# Changing a nanobody against a putative monooxygenase

Target, a putative monooxygenase from Actinomycetota: MLIVAGYLRVTERDRYLEACREVVEQAREAPGCLDFTLGADLLEPDRVNVYERWTNRAAVEVFRGEGTSGELDVQITAADVREFECTNEMRL

Starting nanobody, numbered sequentially along the chain: EVQLVESGGGLVQPGGSLTLSCAASGSISRLLMTAWYRQAPGKKRELVAGIGLYGLTTYMDSVKGRFTISRDNAKNSVYLQMNSLRAEDTAVYYCAAIKSNGGNELEYYWGQGTLVTVSS

Modelled complex:
């Protein structure tokens, strides 16, 4: 199982999230996508939090390799997004 | 460390077309963004086009509808199709790889550049 998580900082957050709406919809229908979320940070106005969960790396690589249509008129100014390979999980 | 090699620059007449290519020394599917920048004499380097992790693209206004960025993750290559070229498109074009560095900055890796000259 692969988790992709972290944050982006963007110049125009509402525009960024709107441009990503179709990305989230497509990702959630992609084979092997267990969850895909981009969220406005509660406290920081330029921050977008990233959370993705995939069955395996091959699934996310197929999604990233497919062409998406759409233009983004927003700059990413900072990022800390990481991939975590997970072998175990526990429900709360 | 990402190494980038551009190719495809040259001399072309106004209204002509060129395709720039950029070969990367690593997987581009894990880059935050891959992009083309350009720098004309006496000007600052400026973003021409970029393609992000999710495949969303961005273009500077003056090239929209004329330039198309694309990528081939299997070949670790990024392309810029330039159509309807104008004299103001004359510049050195640089391929860039942009990575997250875990802080308030992005990490940029640059190619050596390829010259595009549009001249009548």
């Amino acid at each position: 199982m692969l988790i992709v998580a972290g944050y982006l900082r963007v110049t125009e957050r509402d525009r960024y999230l709107e441009a990503c709406r179709e990305v989230v919809e497509q990702a959630r229908e992609a084979p092997g996508c267990l969850d895909f979320t981009l969220g406005a940070d509660l406290l920081e106005p330029d921050r977008v939090n990233v959370y993705e969960r995939w069955t395996n790396r091959a699934a996310v690589e197929v999604f990233r390799g497919e062409g998406t249509s759409g233009e983004l008129d927003v700059q990413i100014t900072a990022a800390d997004v990481r991939e975590f390979e997970c072998t175990n999980e526990m429900r709360l | 460390e990402v190494q980038l090699v551009e190719s495809g620059g040259g001399l072309v007449q106004p209204g002509g077309s060129l395709t720039l290519s950029c070969a990367a020394s690593g997987s581009i599917s894990r880059l935050l963004m891959t992009a083309w920048y350009r720098q004309a004499p006496g000007k600052k380097r400026e973003l021409v086009a970029g393609i992000g992790l999710y495949g969303l693209t961005t273009y500077m206004d003056s090239v929209k509808g004329r330039f198309t960025i694309s990528r081939d993750n299997a070949k670790n290559s990024v392309y810029l199709q330039m159509n309807s070229l104008r004299a103001e498109d004359t510049a050195v074009y640089y391929c860039a790889a942009i990575k997250s560095n875990g802080g308030n900055e992005l990490e940029y890796y640059w190619g050596q550049g390829t010259l595009v000259t549009v001249s009548s």

Every gain, loss and neutral result below, like every structure, was computed rather than measured.

## 1. L32K and S100L

The first candidate combined L32K in CDR1 with S100L in CDR3, and the modelled interface deteriorated sharply. Binder L32 had rested against target I76 and A79, while S100 had hydrogen-bonded to the backbone of target A79 and D80. The candidate could not be placed reliably on the target. A charge on a nonpolar patch or the loss of the serine hydroxyl could have been responsible. Both changes were discarded.

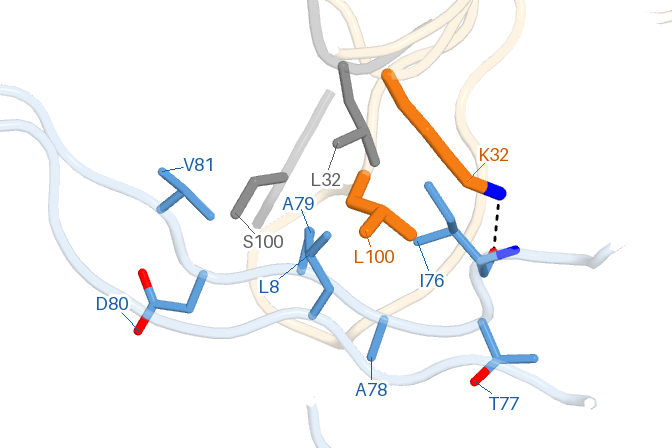
L32K and S100L near target I76, A79 and D80, with old side chains gray, new ones orange and target residues blue. Dashes in these pictures mark polar contacts in a single prediction; some don't hold up in repeat predictions, and the text doesn't count them.

## 2. T58K

T58K in CDR2 left the prediction essentially unchanged. The threonine had hydrogen-bonded to the backbone of target L72, whereas lysine only grazed L72 through Q75. That bond appeared dispensable, and the starting design was retained.

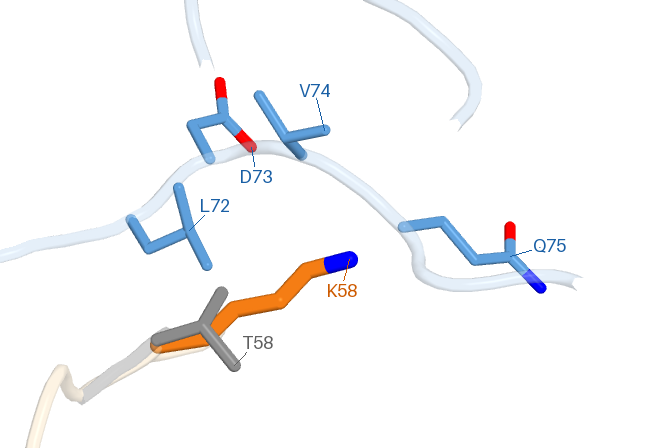
T58K beside target L72, D73, V74 and Q75.

## 3. L56F

With L56F in CDR2, the modelled interface improved. Leucine had contacted target A19, V23, G70 and L72; phenylalanine gave up G70 but also reached Y16, C20 and S69. The larger ring probably filled this mostly nonpolar space between helix and loop more fully. Binder Y54 and G55 gained backbone hydrogen bonds to target S69, although other bonds were lost, including that from Y54 to target E52. This became the best design so far.

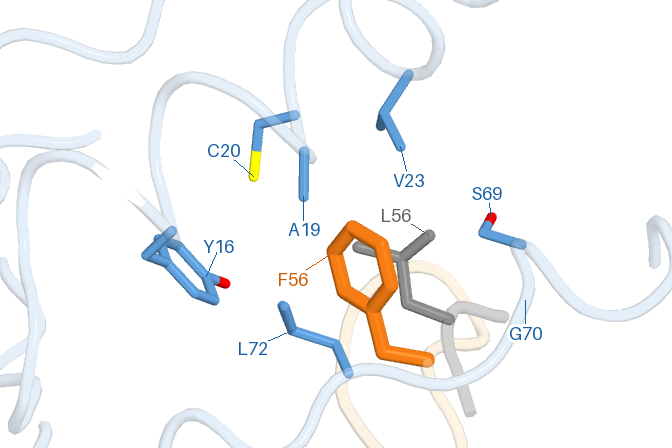
L56F among target Y16, A19, C20, V23, S69 and L72.

## 4. T57S

T57S in CDR2 was predicted to be neutral and was not kept. Serine preserved the main-chain hydrogen bonds with target G70 and L72, but lost threonine's contact with T68 and an additional bond to G70. The backbone pairing seemed to matter more than the methyl group.

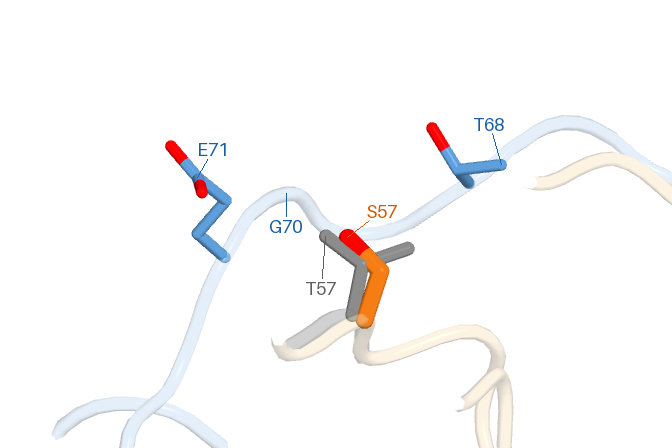
T57S alongside target T68, G70 and E71.

## 5. L32W

The CDR1 change L32W was expected to hurt, so leucine stayed. Tryptophan kept target A79 but exchanged I76 for V81. Elsewhere, binder S29 lost its hydrogen bond to target E61, and F56 lost contact with target Y16. The bulky indole may have shifted the nanobody's seating.

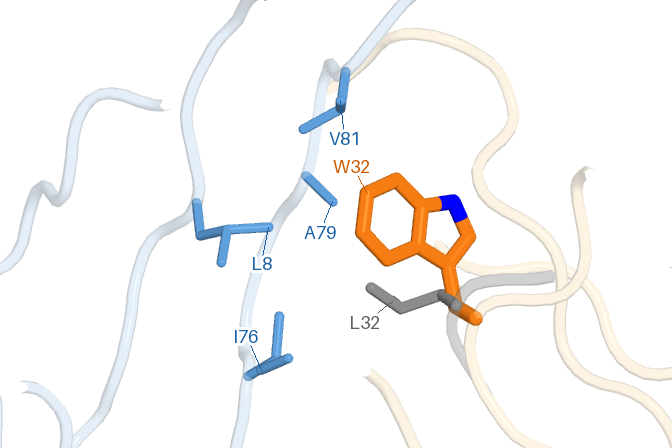
L32W near target L8, I76, A79 and V81.

## 6. F56Y

The modelled interface deteriorated with F56Y. Tyrosine made a hydrogen bond to the backbone of target A19, but no longer nestled against Y16 and A19 as phenylalanine had. The new bond probably failed to repay the cost of putting a hydroxyl in nonpolar surroundings. F56 was retained.

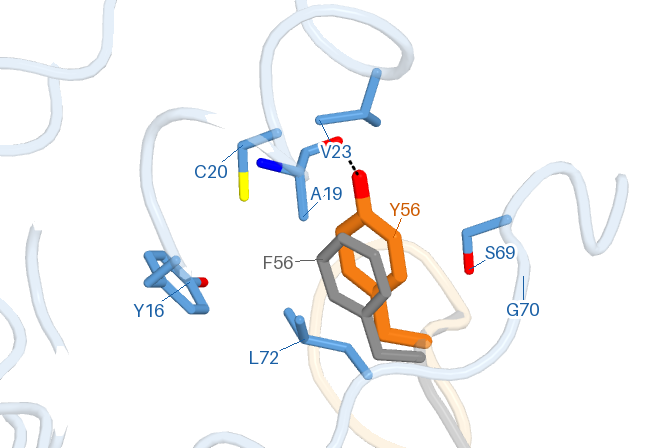
F56Y among target Y16, A19, C20, V23 and L72.

## 7. L32I and L53F

Together, L32I in CDR1 and L53F in CDR2 improved the modelled interface, giving a new best design so far. Isoleucine met target I76 and A79 just as leucine had. Phenylalanine at binder position 53 kept the contact with target L8 and added V81, while binder Y54 regained its hydrogen bond to target E52. Broader hydrophobic coverage was a plausible cause, but neither change was tested alone.

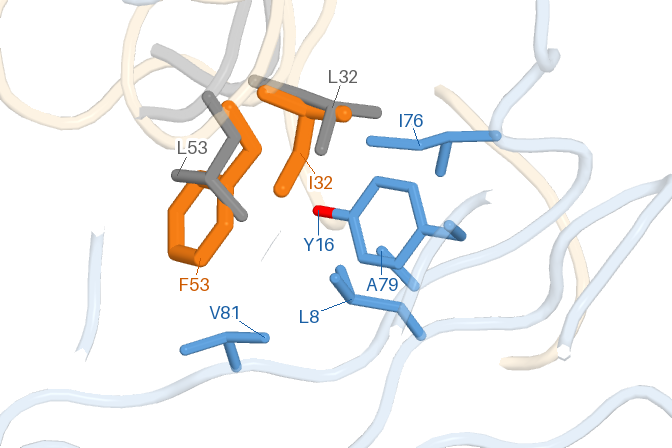
L32I and L53F near target L8, I76, A79 and V81.

## 8. N101I

N101I in CDR3 made no appreciable difference to the prediction and was dropped. Both side chains merely brushed target A79, so the added hydrophobic surface apparently had little to cover.

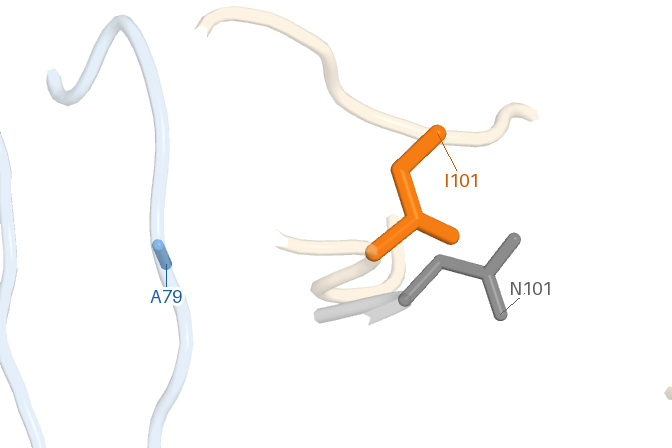
N101I beside target A79.

## 9. Y54K

Y54K in CDR2 was expected to hurt severely. Tyrosine had lain against target V23, F36 and L38 while hydrogen-bonding to target E52. Lysine formed a salt bridge with that glutamate and still reached V23 and F36, but lost L38; binder F56 also lost target Y16. Charge pairing apparently could not replace an aromatic ring in this largely hydrophobic site, and Y54 stayed.

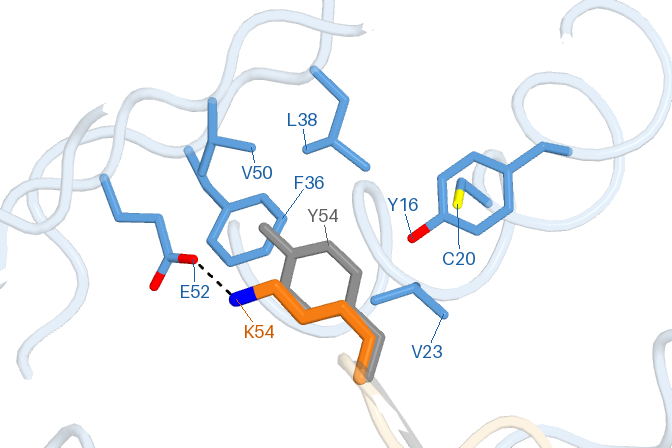
Y54K among target V23, F36, L38 and E52.

## 10. G55L and F56L

When G55L and F56L were combined in CDR2, the modelled interface deteriorated greatly. Binder position 55 traded its main-chain hydrogen bond with target S69 for contact with G67. Leucine at 56 retained only target Y16 and L72 from the ring's former partners. Candidate 3 had already favored phenylalanine there, and replacing glycine may also have strained the loop, though the effects could not be separated. Neither change was kept.

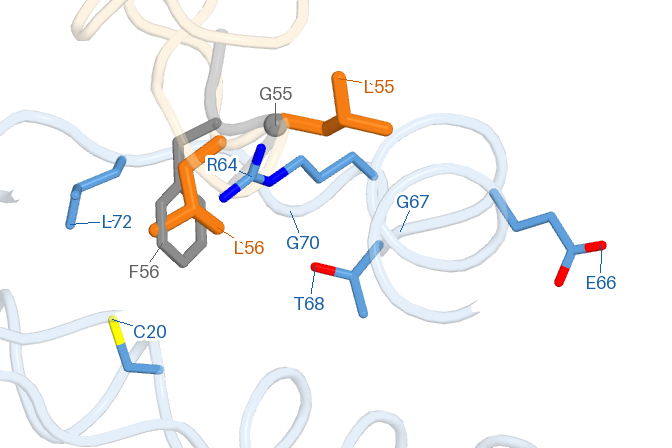
G55L and F56L near target C20, G67, T68 and L72.

## 11. G52E

G52E in CDR2 was expected to help, and it was carried forward into the best design so far. Glycine had made no persistent contact. The binder's new glutamate hydrogen-bonded to target Y16 and lay against both Y16 and I76. It probably filled unused space, with its methylene groups meeting nonpolar surface and its carboxylate accepting the bond.

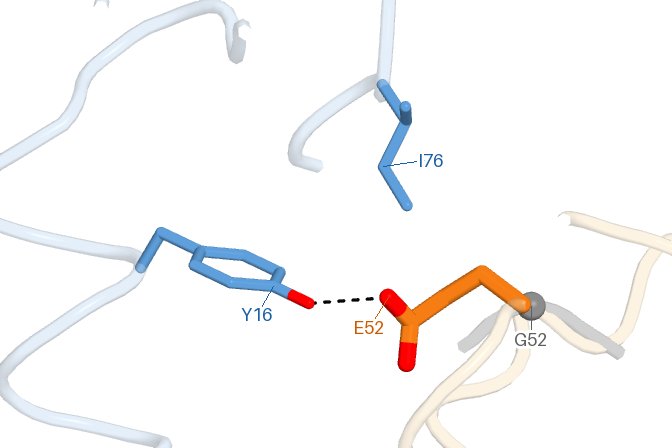
Binder G52E beside target Y16 and I76.

## 12. T58K

On this new background, T58K again had a neutral predicted effect and was set aside. Threonine now only skimmed target L72 and D73, and lysine made similarly faint contacts from E71 through Q75. No salt bridge appeared despite the nearby acidic residues.

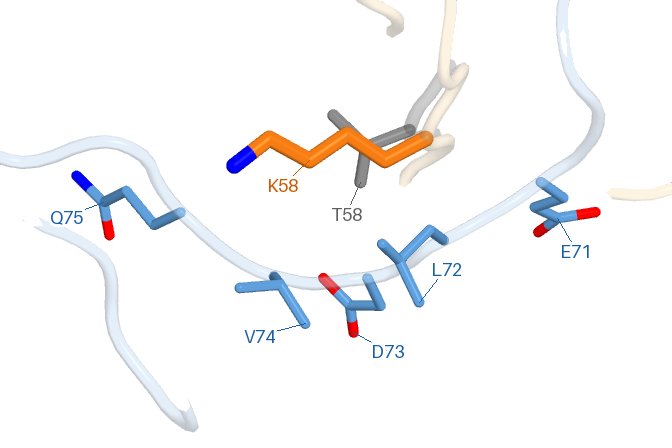
T58K alongside target E71 through Q75.

## 13. G102L

The modelled interface held steady with G102L in CDR3. Glycine had lightly touched target A79, D80 and R82, while leucine found no lasting partner. Binder N104 exchanged its hydrogen bond to target R9 for contacts with A79 and D80, perhaps an even trade. Glycine was retained.

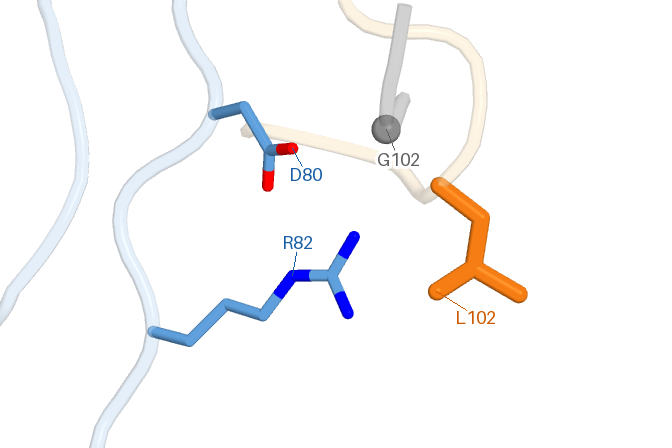
G102L near target D80 and R82.

## 14. S27R

S27R in CDR1 was expected neither to help nor to hurt, and was not adopted. Arginine, like serine, only grazed target E61, suggesting that an opposite charge at this edge offered little.

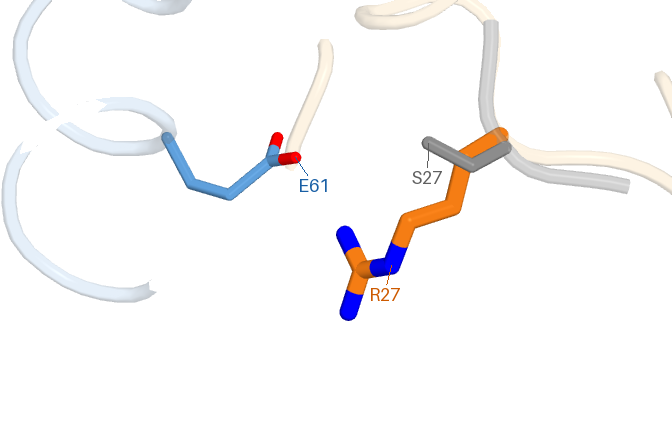
S27R near target E61.

## 15. G103L

G103L in CDR3 left the modelled interface about as good as before. Glycine's faint contacts with target Y7 and A79 disappeared, and leucine made no stable ones, so it probably buried little surface. The change was dropped.

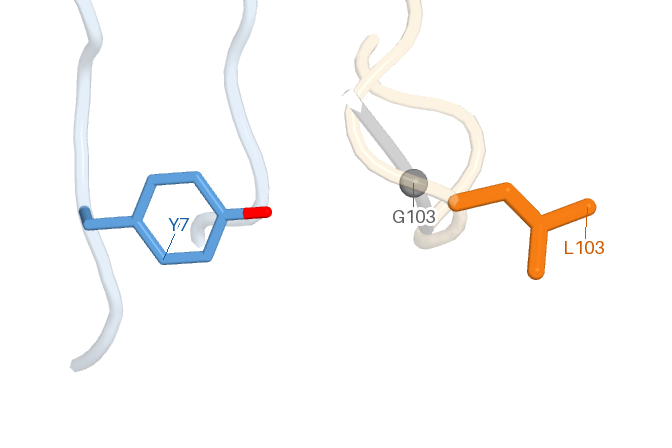
G103L near target Y7.

## 16. G102Q

The predicted effect of G102Q was negligible, and glycine stayed. Of the target residues that glycine had brushed, glutamine kept only slight contact with R82. Thus neither the polar nor the nonpolar replacement found a firm partner.

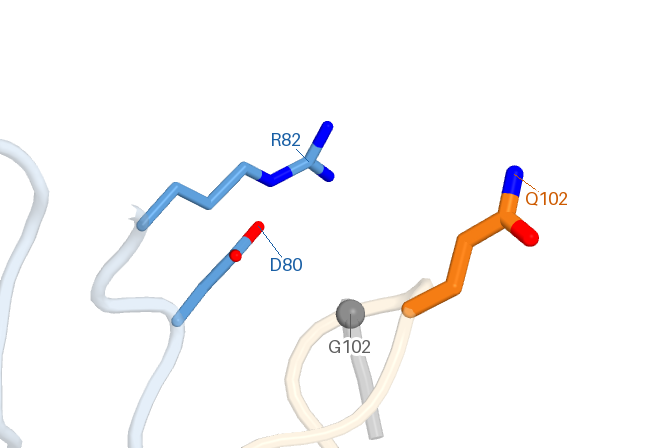
G102Q near target D80 and R82.

## 17. S27H

With S27H, the prediction stayed level. Histidine lost serine's marginal contact with target E61. Binder R30 gained a salt bridge to that glutamate, but the contacts did not explain why this brought no benefit. The change was not kept.

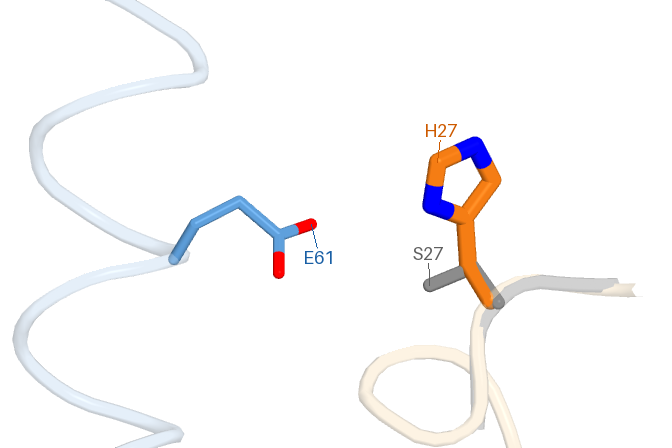
S27H near target E61.

## What the predictions favor

Candidate 11 was the best design overall. It carried L32I, G52E, L53F and F56 in place of L56, and its confidently modelled interface was far better than that of the starting design.

Final sequence: EVQLVESGGGLVQPGGSLTLSCAASGSISRLIMTAWYRQAPGKKRELVAGIEFYGFTTYMDSVKGRFTISRDNAKNSVYLQMNSLRAEDTAVYYCAAIKSNGGNELEYYWGQGTLVTVSS

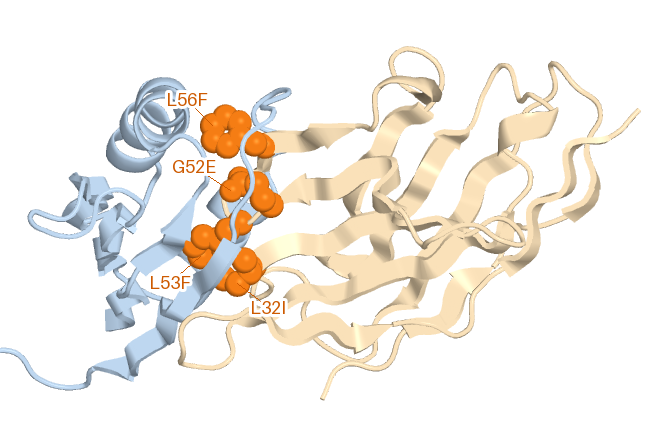
The final complex, with the target pale blue, the binder pale orange and side chains that differ from the start as orange spheres.

The predictions favored an interface centered on CDR2. Binder position 56 did best with phenylalanine, seated among target Y16, A19, C20, V23 and L72. Position 54 favored tyrosine, combining a ring for the hydrophobic site with a hydrogen bond to target E52. Glutamate at binder position 52 engaged target Y16 and I76. As a pair, binder I32 and F53 suited the nonpolar patch of target I76, A79 and V81.

Backbone hydrogen bonds from binder G55 and T57 to the target loop at S69 through L72 supported these side chains, as did the bond from S100 to target A79. The replacements tried at peripheral binder positions 27, 58 and 101 through 103 offered no advantage.

The predictions argued against tryptophan at 32, lysine at 54 and tyrosine at 56, and against the pairs L32K with S100L and G55L with F56L. They favored filling the target's nonpolar spaces with side chains of fitting size, and adding polar contacts only where that packing was preserved.